# Nanobody substitutions against a Spirochaetaceae protein

The target is a putative enzyme involved in biosynthesis of extracellular polysaccharides, from Spirochaetaceae.

Target sequence: MIVHIVMWRLKPDLDDKQDALKHIIGALESLPGTVPQIRSFEVGAPNLSTSPAGFDVALYSRFDSLEDLDAYRVHPAHQKVAELIQSLVSERAVVDYQA

Starting nanobody, numbered sequentially along the chain: QVQLQESGGGLVQAGGSLRLSCAASRSISSFSAMNWYRQPPGMQRELVATITRGGLTYYADSVKGRFTISRDRARNTVYLQMNSLKPEDTGVYYCNAERWNEATGRNTHYWGQGTQVTVSS

A model of the two together, with the target as the first chain:
Amino acid sequence: MIVHIVMWRLKPDLDDKQDALKHIIGALESLPGTVPQIRSFEVGAPNLSTSPAGFDVALYSRFDSLEDLDAYRVHPAHQKVAELIQSLVSERAVVDYQA
Amino acid sequence: QVQLQESGGGLVQAGGSLRLSCAASRSISSFSAMNWYRQPPGMQRELVATITRGGLTYYADSVKGRFTISRDRARNTVYLQMNSLKPEDTGVYYCNAERWNEATGRNTHYWGQGTQVTVSS
């Protein structure tokens, strides 16, 4: 079981960060219905006042193998979503681990 | 070395139109996105429009429906068509290219020198 965790920070100079966030979340949430290798897929944004916000969007996802994770990464639907996200964020952080 | 040169700025009456151009010294297909920013007098620079390598576009809400970003890959040029201009569109407009680095998860930005747009009431 492979866990793929990603966090993104929005560009600081966006006119409407909430609109950009909605677009990113919507695009990410379209992937489970299109990419068969996704075993689980949860997208979140800060909605609590517990810690100083460092990132604006988080993805928690699971894959059966490294091969399935690689198939996800190269899938055309994922590449389009990645292109959109890259245009709206200043930073991406990733942690992959075997569970 | 990446060099970006803006042109097409000037003085225009409210309701008028301008077309900005940005000539790049490198193939614009080598960048992950091309952007237009603006800096109004006494304010921080803000993103106005984006076109990605794949042709996806994004616009700030304040310009949506009035401004159009486009490109000519053969001429290595990006355009901003600005219609229905308002006094609040006054500012210095900057061309910006960005390159996404997969290893760092960050963008590198390249900036033009800017072109002044002044919209009189």

However plausible they seem, all structures and binding effects here are computed, not measured.

## Round 1

Problem: Is the nanobody predicted to bind better with Gly54→Glu?

Solution: Yes, better. In CDR2, Gly54 offers only a backbone hydrogen bond to the target's Glu83. Glutamate reaches along the same target helix, resting against Leu84 and hydrogen-bonding to its backbone and to Ser87. The added contact apparently outweighs having a negative charge near Glu83. This variant becomes the current lead.

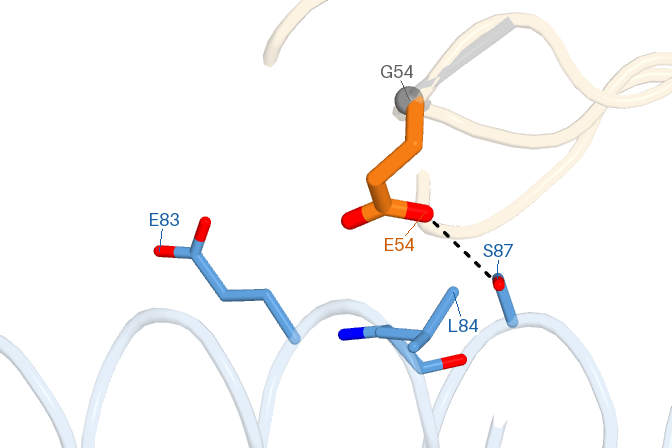
Gly54→Glu near target Glu83, Leu84 and Ser87, with the old binder laid onto the new pose (old side chain gray, new orange, target residues blue). The close-ups each come from a single predicted structure, whose polar contacts are dashed; the text counts only contacts that most of the models share.

## Round 2

Problem: If we introduce Arg53→His + Arg106→Asn, should we expect the binder to improve?

Solution: No, expect a steep decline. Each arginine forms a salt bridge with a target glutamate: Arg53 in CDR2 with Glu83, and Arg106 in CDR3 with Glu91. Their shorter, largely uncharged replacements only graze the target. Losing both charge pairs is the likely cause, though this round cannot divide the blame.

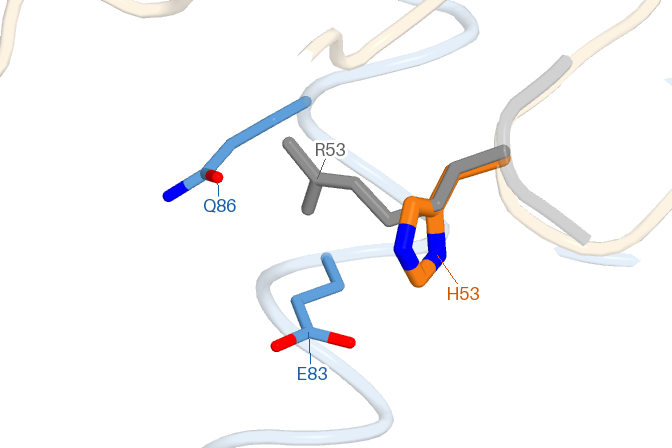
Arg53→His, with target Glu83 and Gln86.

## Round 3

Problem: Is Asn107→Ser a predicted gain or loss for binding?

Solution: Seemingly a large loss. Asn107 in CDR3 hydrogen-bonds to the target's backbone at Gln86 and Val89, where a helix gives way to a loop. Serine is also polar, but it hardly reaches Gln86, probably because it is too short to fill the same space.

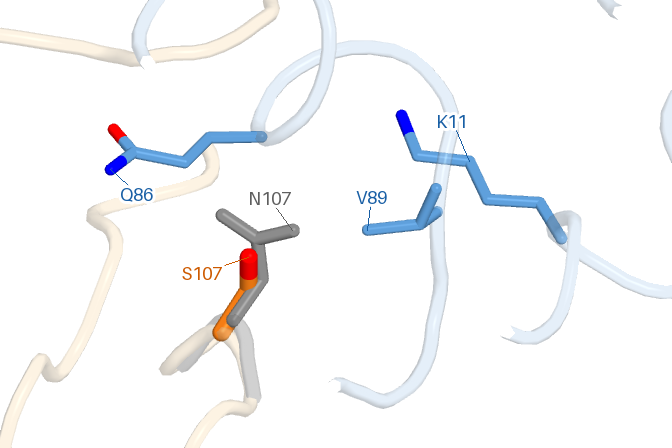
Asn107→Ser, with target Lys11, Gln86 and Val89.

## Round 4

Problem: Is Ser32→Ala + Tyr59→Pro worth making?

Solution: Probably, yes; a gain in binding is predicted. In CDR1, Ser32 lies against the target's Gln86 and Ser87, while alanine keeps the Gln86 contact and forms a backbone hydrogen bond to Ser87. In CDR2, Tyr59 only brushes target Asp15, and proline makes no lasting contact, so any effect it has is presumably indirect.

Elsewhere, the binder's Ala33, Tyr37 and Thr52 gain contacts with target Ser87, Asp13 and Leu88, respectively. A few others disappear, including the hydrogen bond from binder Glu54 to target Ser87. Both substitutions join Glu54 in the current lead.

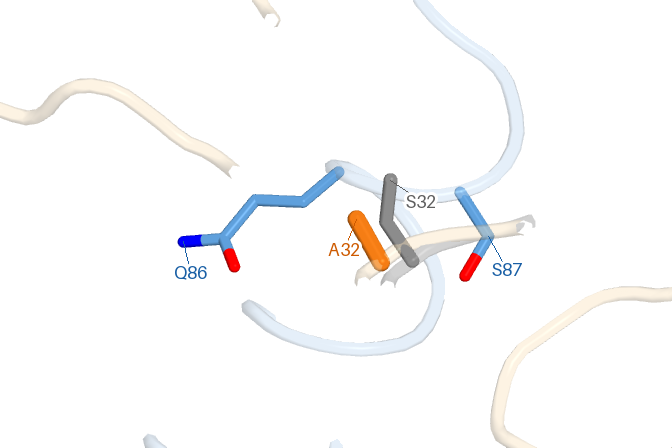
Ser32→Ala, with target Gln86 and Ser87.

## Round 5

Problem: Is Ala32→Ser + Asn107→Tyr expected to make the binder stickier?

Solution: No, far less sticky. In the current lead, Ala32 touches the target's Gln86 and Ser87, and Asn107 hydrogen-bonds to the Gln86 backbone. The variant cannot be placed reliably on the target, so its contacts are unknown. A bulky ring may not fit where asparagine sits, but this round alone cannot separate the two substitutions.

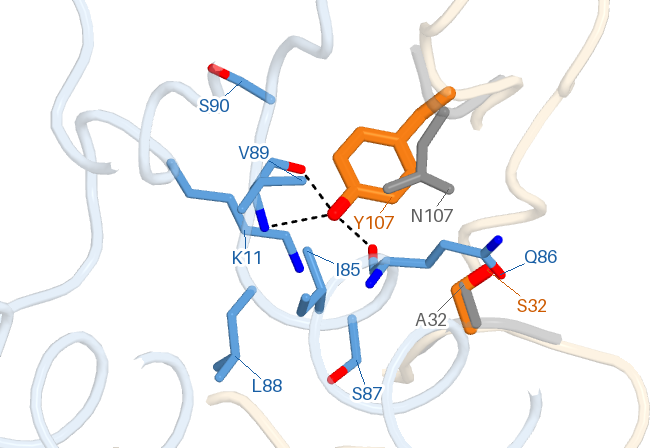
Ala32→Ser + Asn107→Tyr, with target Lys11 and the stretch from Ile85 to Ser90.

## Round 6

Problem: In predicted binding, is Tyr58→Lys + Gly105→Ser an improvement or a regression from the current lead?

Solution: A severe regression, with no dependable model of the complex. Tyr58 in CDR2 lies against the target's Leu14, Asp19, Ala20 and Leu88, and hydrogen-bonds to Asp19 and His23. Gly105 in CDR3 pairs backbone to backbone with target Arg92. A flexible lysine seems a poor substitute for such a well-connected ring, although the serine may also contribute.

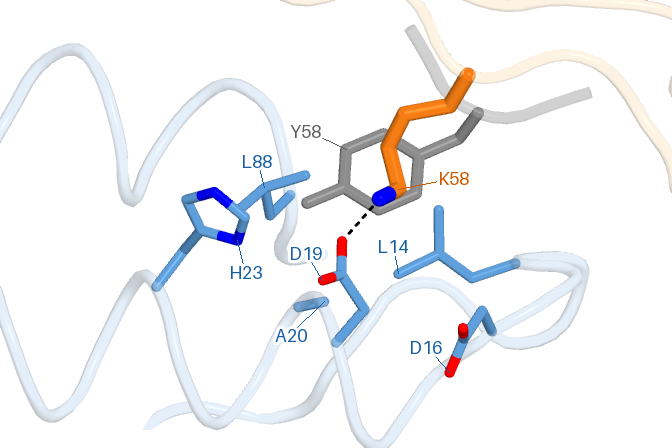
Tyr58→Lys, with target Leu14, Asp19, Ala20, His23 and Leu88.

## Round 7

Problem: Does the model favor binding with Tyr58→Asp?

Solution: No, binding is predicted to be much worse, and again no trustworthy pose emerges. This time the CDR2 tyrosine is the only change. Aspartate probably cannot cover the target's Leu14, Ala20 and Leu88, and it would bring a negative charge toward the target's acidic Asp15, Asp16 and Asp19.

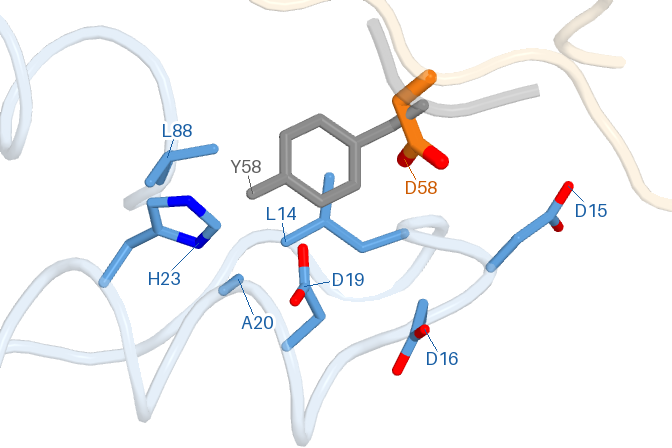
Tyr58→Asp, with target Leu14, Asp15, Asp16, Asp19, Ala20, His23 and Leu88.

## Round 8

Problem: Should we expect an improvement from Ala33→Pro + Thr52→Leu?

Solution: No, expect a large decline. Both positions keep their partners: CDR1 residue 33 touches the target's Ser87, and CDR2 residue 52 touches Ser87 and Leu88. However, binder Ala32 loses its contacts with target Gln86 and Ser87, and binder Arg53 loses its backbone hydrogen bond to Ser87. A rigid proline or a larger leucine may disturb how these loops sit on the helix.

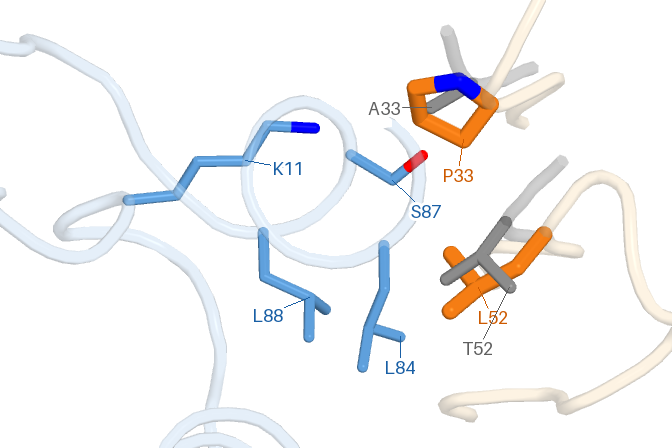
Ala33→Pro + Thr52→Leu, with target Lys11, Leu84, Ser87 and Leu88.

## Round 9

Problem: Would you call Ala32→Ser a gain or a loss for predicted binding?

Solution: Seemingly neither; a wash. Serine still rests on the target's Gln86. The backbone hydrogen bonds from binder residues 32 and 53 to target Ser87 vanish, as does the bond from binder Tyr37 to target Asp13, so these look dispensable.

Because undoing the alanine makes no clear difference, Pro59 is the likelier source of the round 4 gain, perhaps through stiffening of the backbone. Likewise, Tyr107 probably accounts for the round 5 loss. The current lead keeps Ala32.

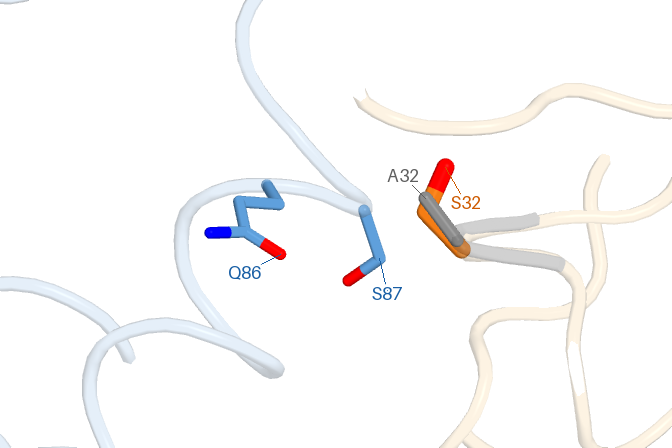
Ala32→Ser, with target Gln86 and Ser87.

## Round 10

Problem: What about Gly105→Asp: is it worth it?

Solution: Not for binding; no change is expected. Aspartate preserves this CDR3 position's backbone pairing with the target's Arg92 and adds a salt bridge to it. Meanwhile, binder Glu102 loses its own salt bridge to that arginine, so one charge pair seems simply to replace another. Binder Asn107 also loses its hydrogen bond to target Gln86, suggesting that this bond alone does not explain the asparagine's value. Gly105 stays.

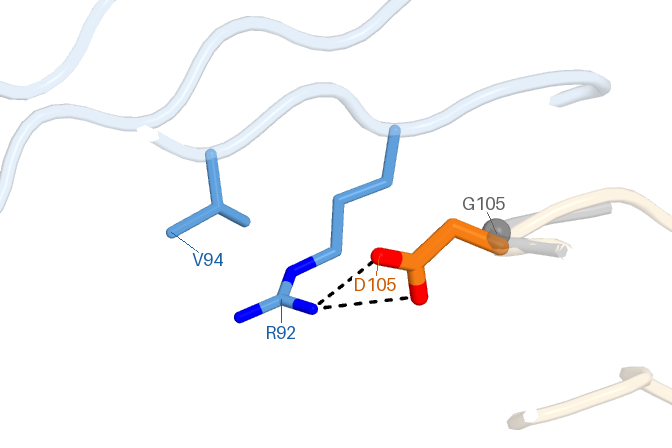
Gly105→Asp, with target Arg92 and Val94.

## Round 11

Problem: Does Glu54→Asp + Glu98→Asp make the modelled binder stickier?

Solution: No, about equally sticky. Both substitutions shorten a side chain while keeping its charge. In CDR2, residue 54 gives up the contact it now has with the target's Lys80 and remains near Glu83. In CDR3, residue 98 keeps its salt bridge to target Lys11. Exact length appears to matter little for these two acids, and neither substitution is kept.

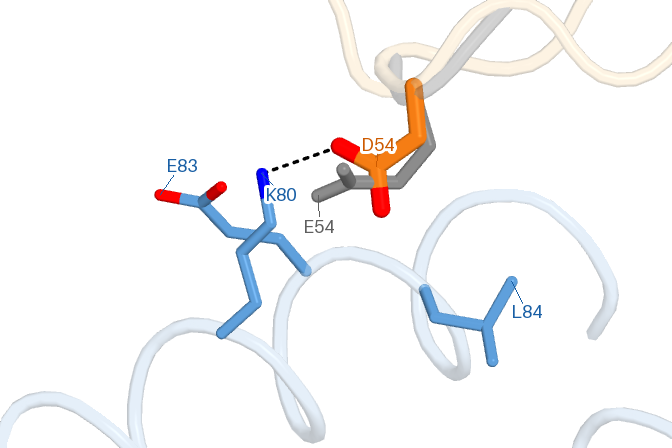
Glu54→Asp, with target Lys80, Glu83 and Leu84.

## Round 12

Problem: Is Leu56→Phe + Tyr58→Phe predicted to be an improvement or a regression?

Solution: A regression. In CDR2, Phe56 keeps leucine's contact with the target's His23 and adds Leu84. Phe58 still covers target Asp19, Ala20 and Leu88, but it loses Leu14 and, lacking a hydroxyl, the hydrogen bonds to Asp19 and His23. The decline is milder than with aspartate at 58, which suggests that ring and hydroxyl both help, though Phe56 could share the blame.

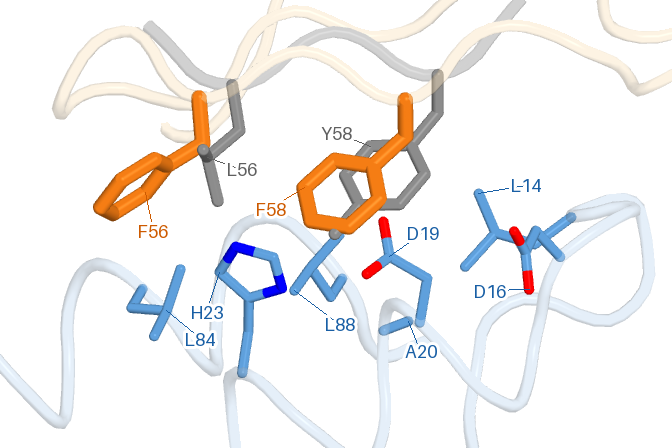
Leu56→Phe + Tyr58→Phe, with target Leu14, Asp19, Ala20, His23, Leu84 and Leu88.

## Round 13

Problem: Is the nanobody expected to bind better with Glu98→Asp alone?

Solution: No, about the same. The shorter CDR3 acid still forms a salt bridge with the target's Lys11, and binder Trp100 gains a contact with target Glu91. Hydrogen bonds to target Gln86 and Ser87 drop out at no evident cost. As in round 11, either acid seems able to serve Lys11, and Glu98 stays.

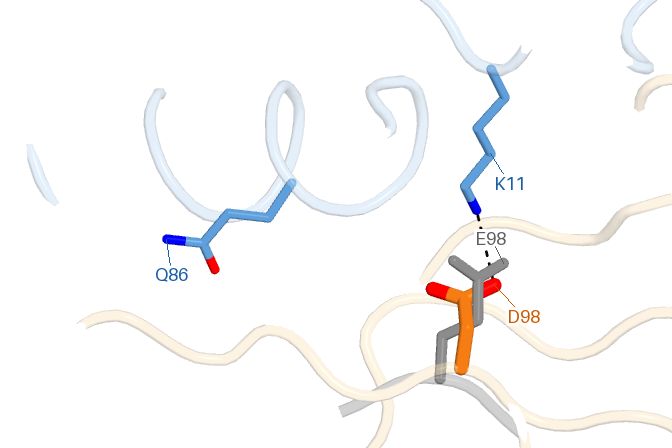
Glu98→Asp, with target Lys11 and Gln86.

## Round 14

Problem: If we introduce Thr50→Val, should we expect stronger binding?

Solution: No, expect a decline. This CDR2 substitution swaps a hydroxyl for a methyl group, and both residues only skim the target's Lys11, Leu14 and Ser87. Binder Tyr37 loses its hydrogen bond to target Asp13, but that happens harmlessly in round 9. The contacts therefore do not explain the result.

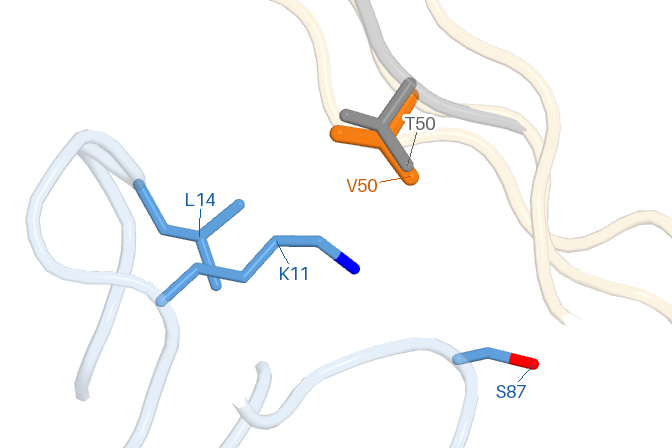
Thr50→Val, with target Lys11, Leu14 and Ser87.

## Round 15

Problem: Does Thr50→Gly + Glu54→Met look like a gain or a loss in the predictions?

Solution: Seemingly a large loss. Glycine gives up threonine's light contacts with the target's Lys11, Leu14 and Ser87. Methionine removes the negative charge near target Glu83, but it only grazes that residue and Lys80, against which glutamate rests. Binder Thr52 also loses its contact with target Leu88. Either substitution could be loosening the fit of CDR2.

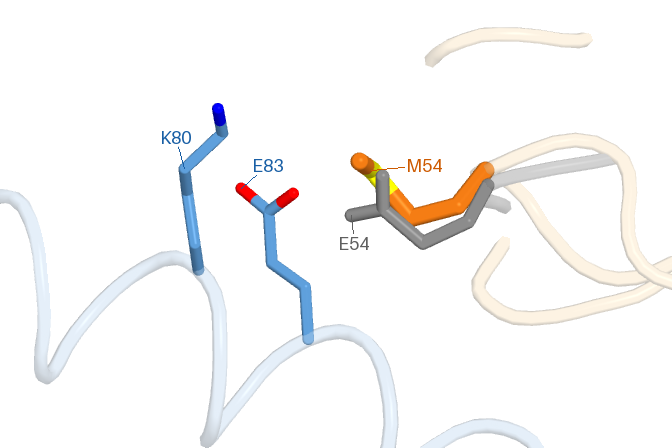
Glu54→Met, with target Lys80 and Glu83.

## Round 16

Problem: Is Arg106→Asn worth making by itself?

Solution: Probably not; binding is predicted to fall sharply. The CDR3 arginine lies against the target's Glu91 and forms a salt bridge with it, whereas asparagine makes no stable contact. Both length and positive charge seem useful on this target strand. This substitution could account for the round 2 loss, leaving the effect of His53 unknown.

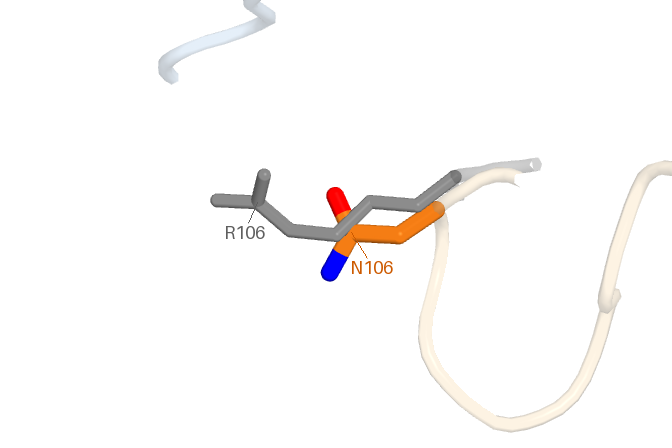
Arg106→Asn, with the old binder laid onto the new pose and no target residue close enough to draw.

## Round 17

Problem: Should Tyr58→Arg + Gly105→Asp make the binder stickier, going by the model?

Solution: No, much less sticky. Asp105 in CDR3 again forms a salt bridge with the target's Arg92, and since it is neutral alone, suspicion falls on CDR2. There Arg58 gains a salt bridge to target Asp19 and a hydrogen bond to the Asp16 backbone, but abandons Leu14, Ala20, His23 and Leu88. A complementary charge apparently cannot replace the tyrosine's broad fit.

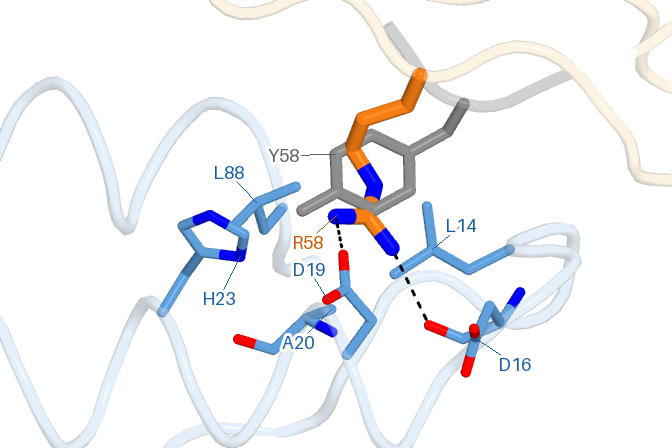
Tyr58→Arg, with target Leu14, Asp16, Asp19, Ala20, His23 and Leu88.

## Round 18

Problem: For computed binding, is Glu102→Trp an improvement or a regression from the current lead?

Solution: A major regression, and the variant has no reliable pose. Glu102 in CDR3 holds the target's Arg92 through a salt bridge and a backbone hydrogen bond. Tryptophan removes the charge and adds considerable bulk. Round 10 tolerates losing this salt bridge, but there another acid takes over, and here none is supplied.

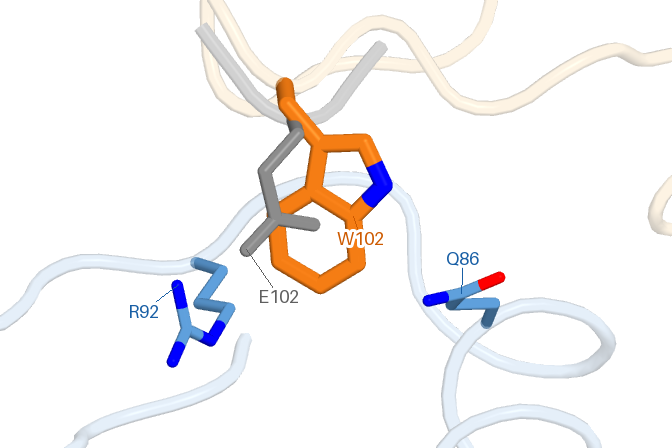
Glu102→Trp, with target Gln86 and Arg92.

## The resulting design

The best design comes from round 4 and carries Ser32→Ala + Gly54→Glu + Tyr59→Pro. It is predicted to bind far better than the starting nanobody, with a confidently modelled interface.

Final sequence: QVQLQESGGGLVQAGGSLRLSCAASRSISSFAAMNWYRQPPGMQRELVATITREGLTYPADSVKGRFTISRDRARNTVYLQMNSLKPEDTGVYYCNAERWNEATGRNTHYWGQGTQVTVSS

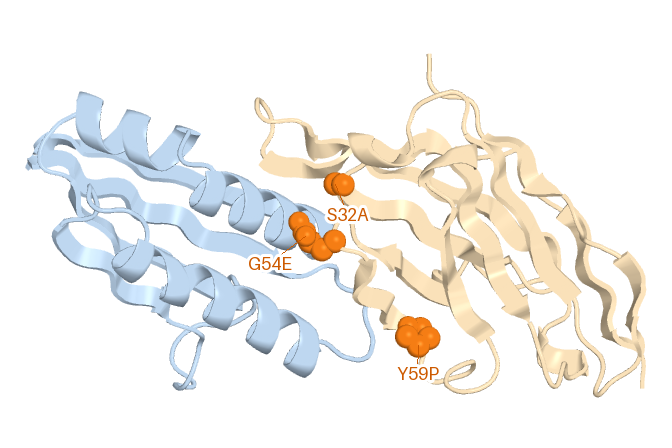
The whole final complex, with the target pale blue, the binder pale orange and the side chains that differ from the start as orange spheres.

## What this target wants from a binder

The predictions favor tyrosine at binder position 58, with its ring against the target's Leu14, Ala20 and Leu88 and its hydroxyl near Asp19 and His23. Every variant replacing it fares worse, especially with a charged residue.

Along the target's Glu91 and Arg92, they favor complementary charges from CDR3: arginine at 106 and an acid at 102. A second acid at 105 adds nothing. Binder position 107 prefers asparagine to the smaller serine and probably to the larger tyrosine, while either acid at 98 suits target Lys11. Binder Trp100 covers target Gln86, Val89 and Arg92, but is never varied.

Against the target helix running through Lys80 to Leu88, the predictions favor an acid over glycine at binder position 54 and accept alanine or serine at 32. The binder's Arg53, Ala33 and Thr52 are safest left alone, although they are changed only in pairs. Its Thr50 and probably Pro59 matter despite little direct contact. Overall, the predictions argue against trading a close fit for a new salt bridge, or removing the charges that face the target's Glu91 and Arg92.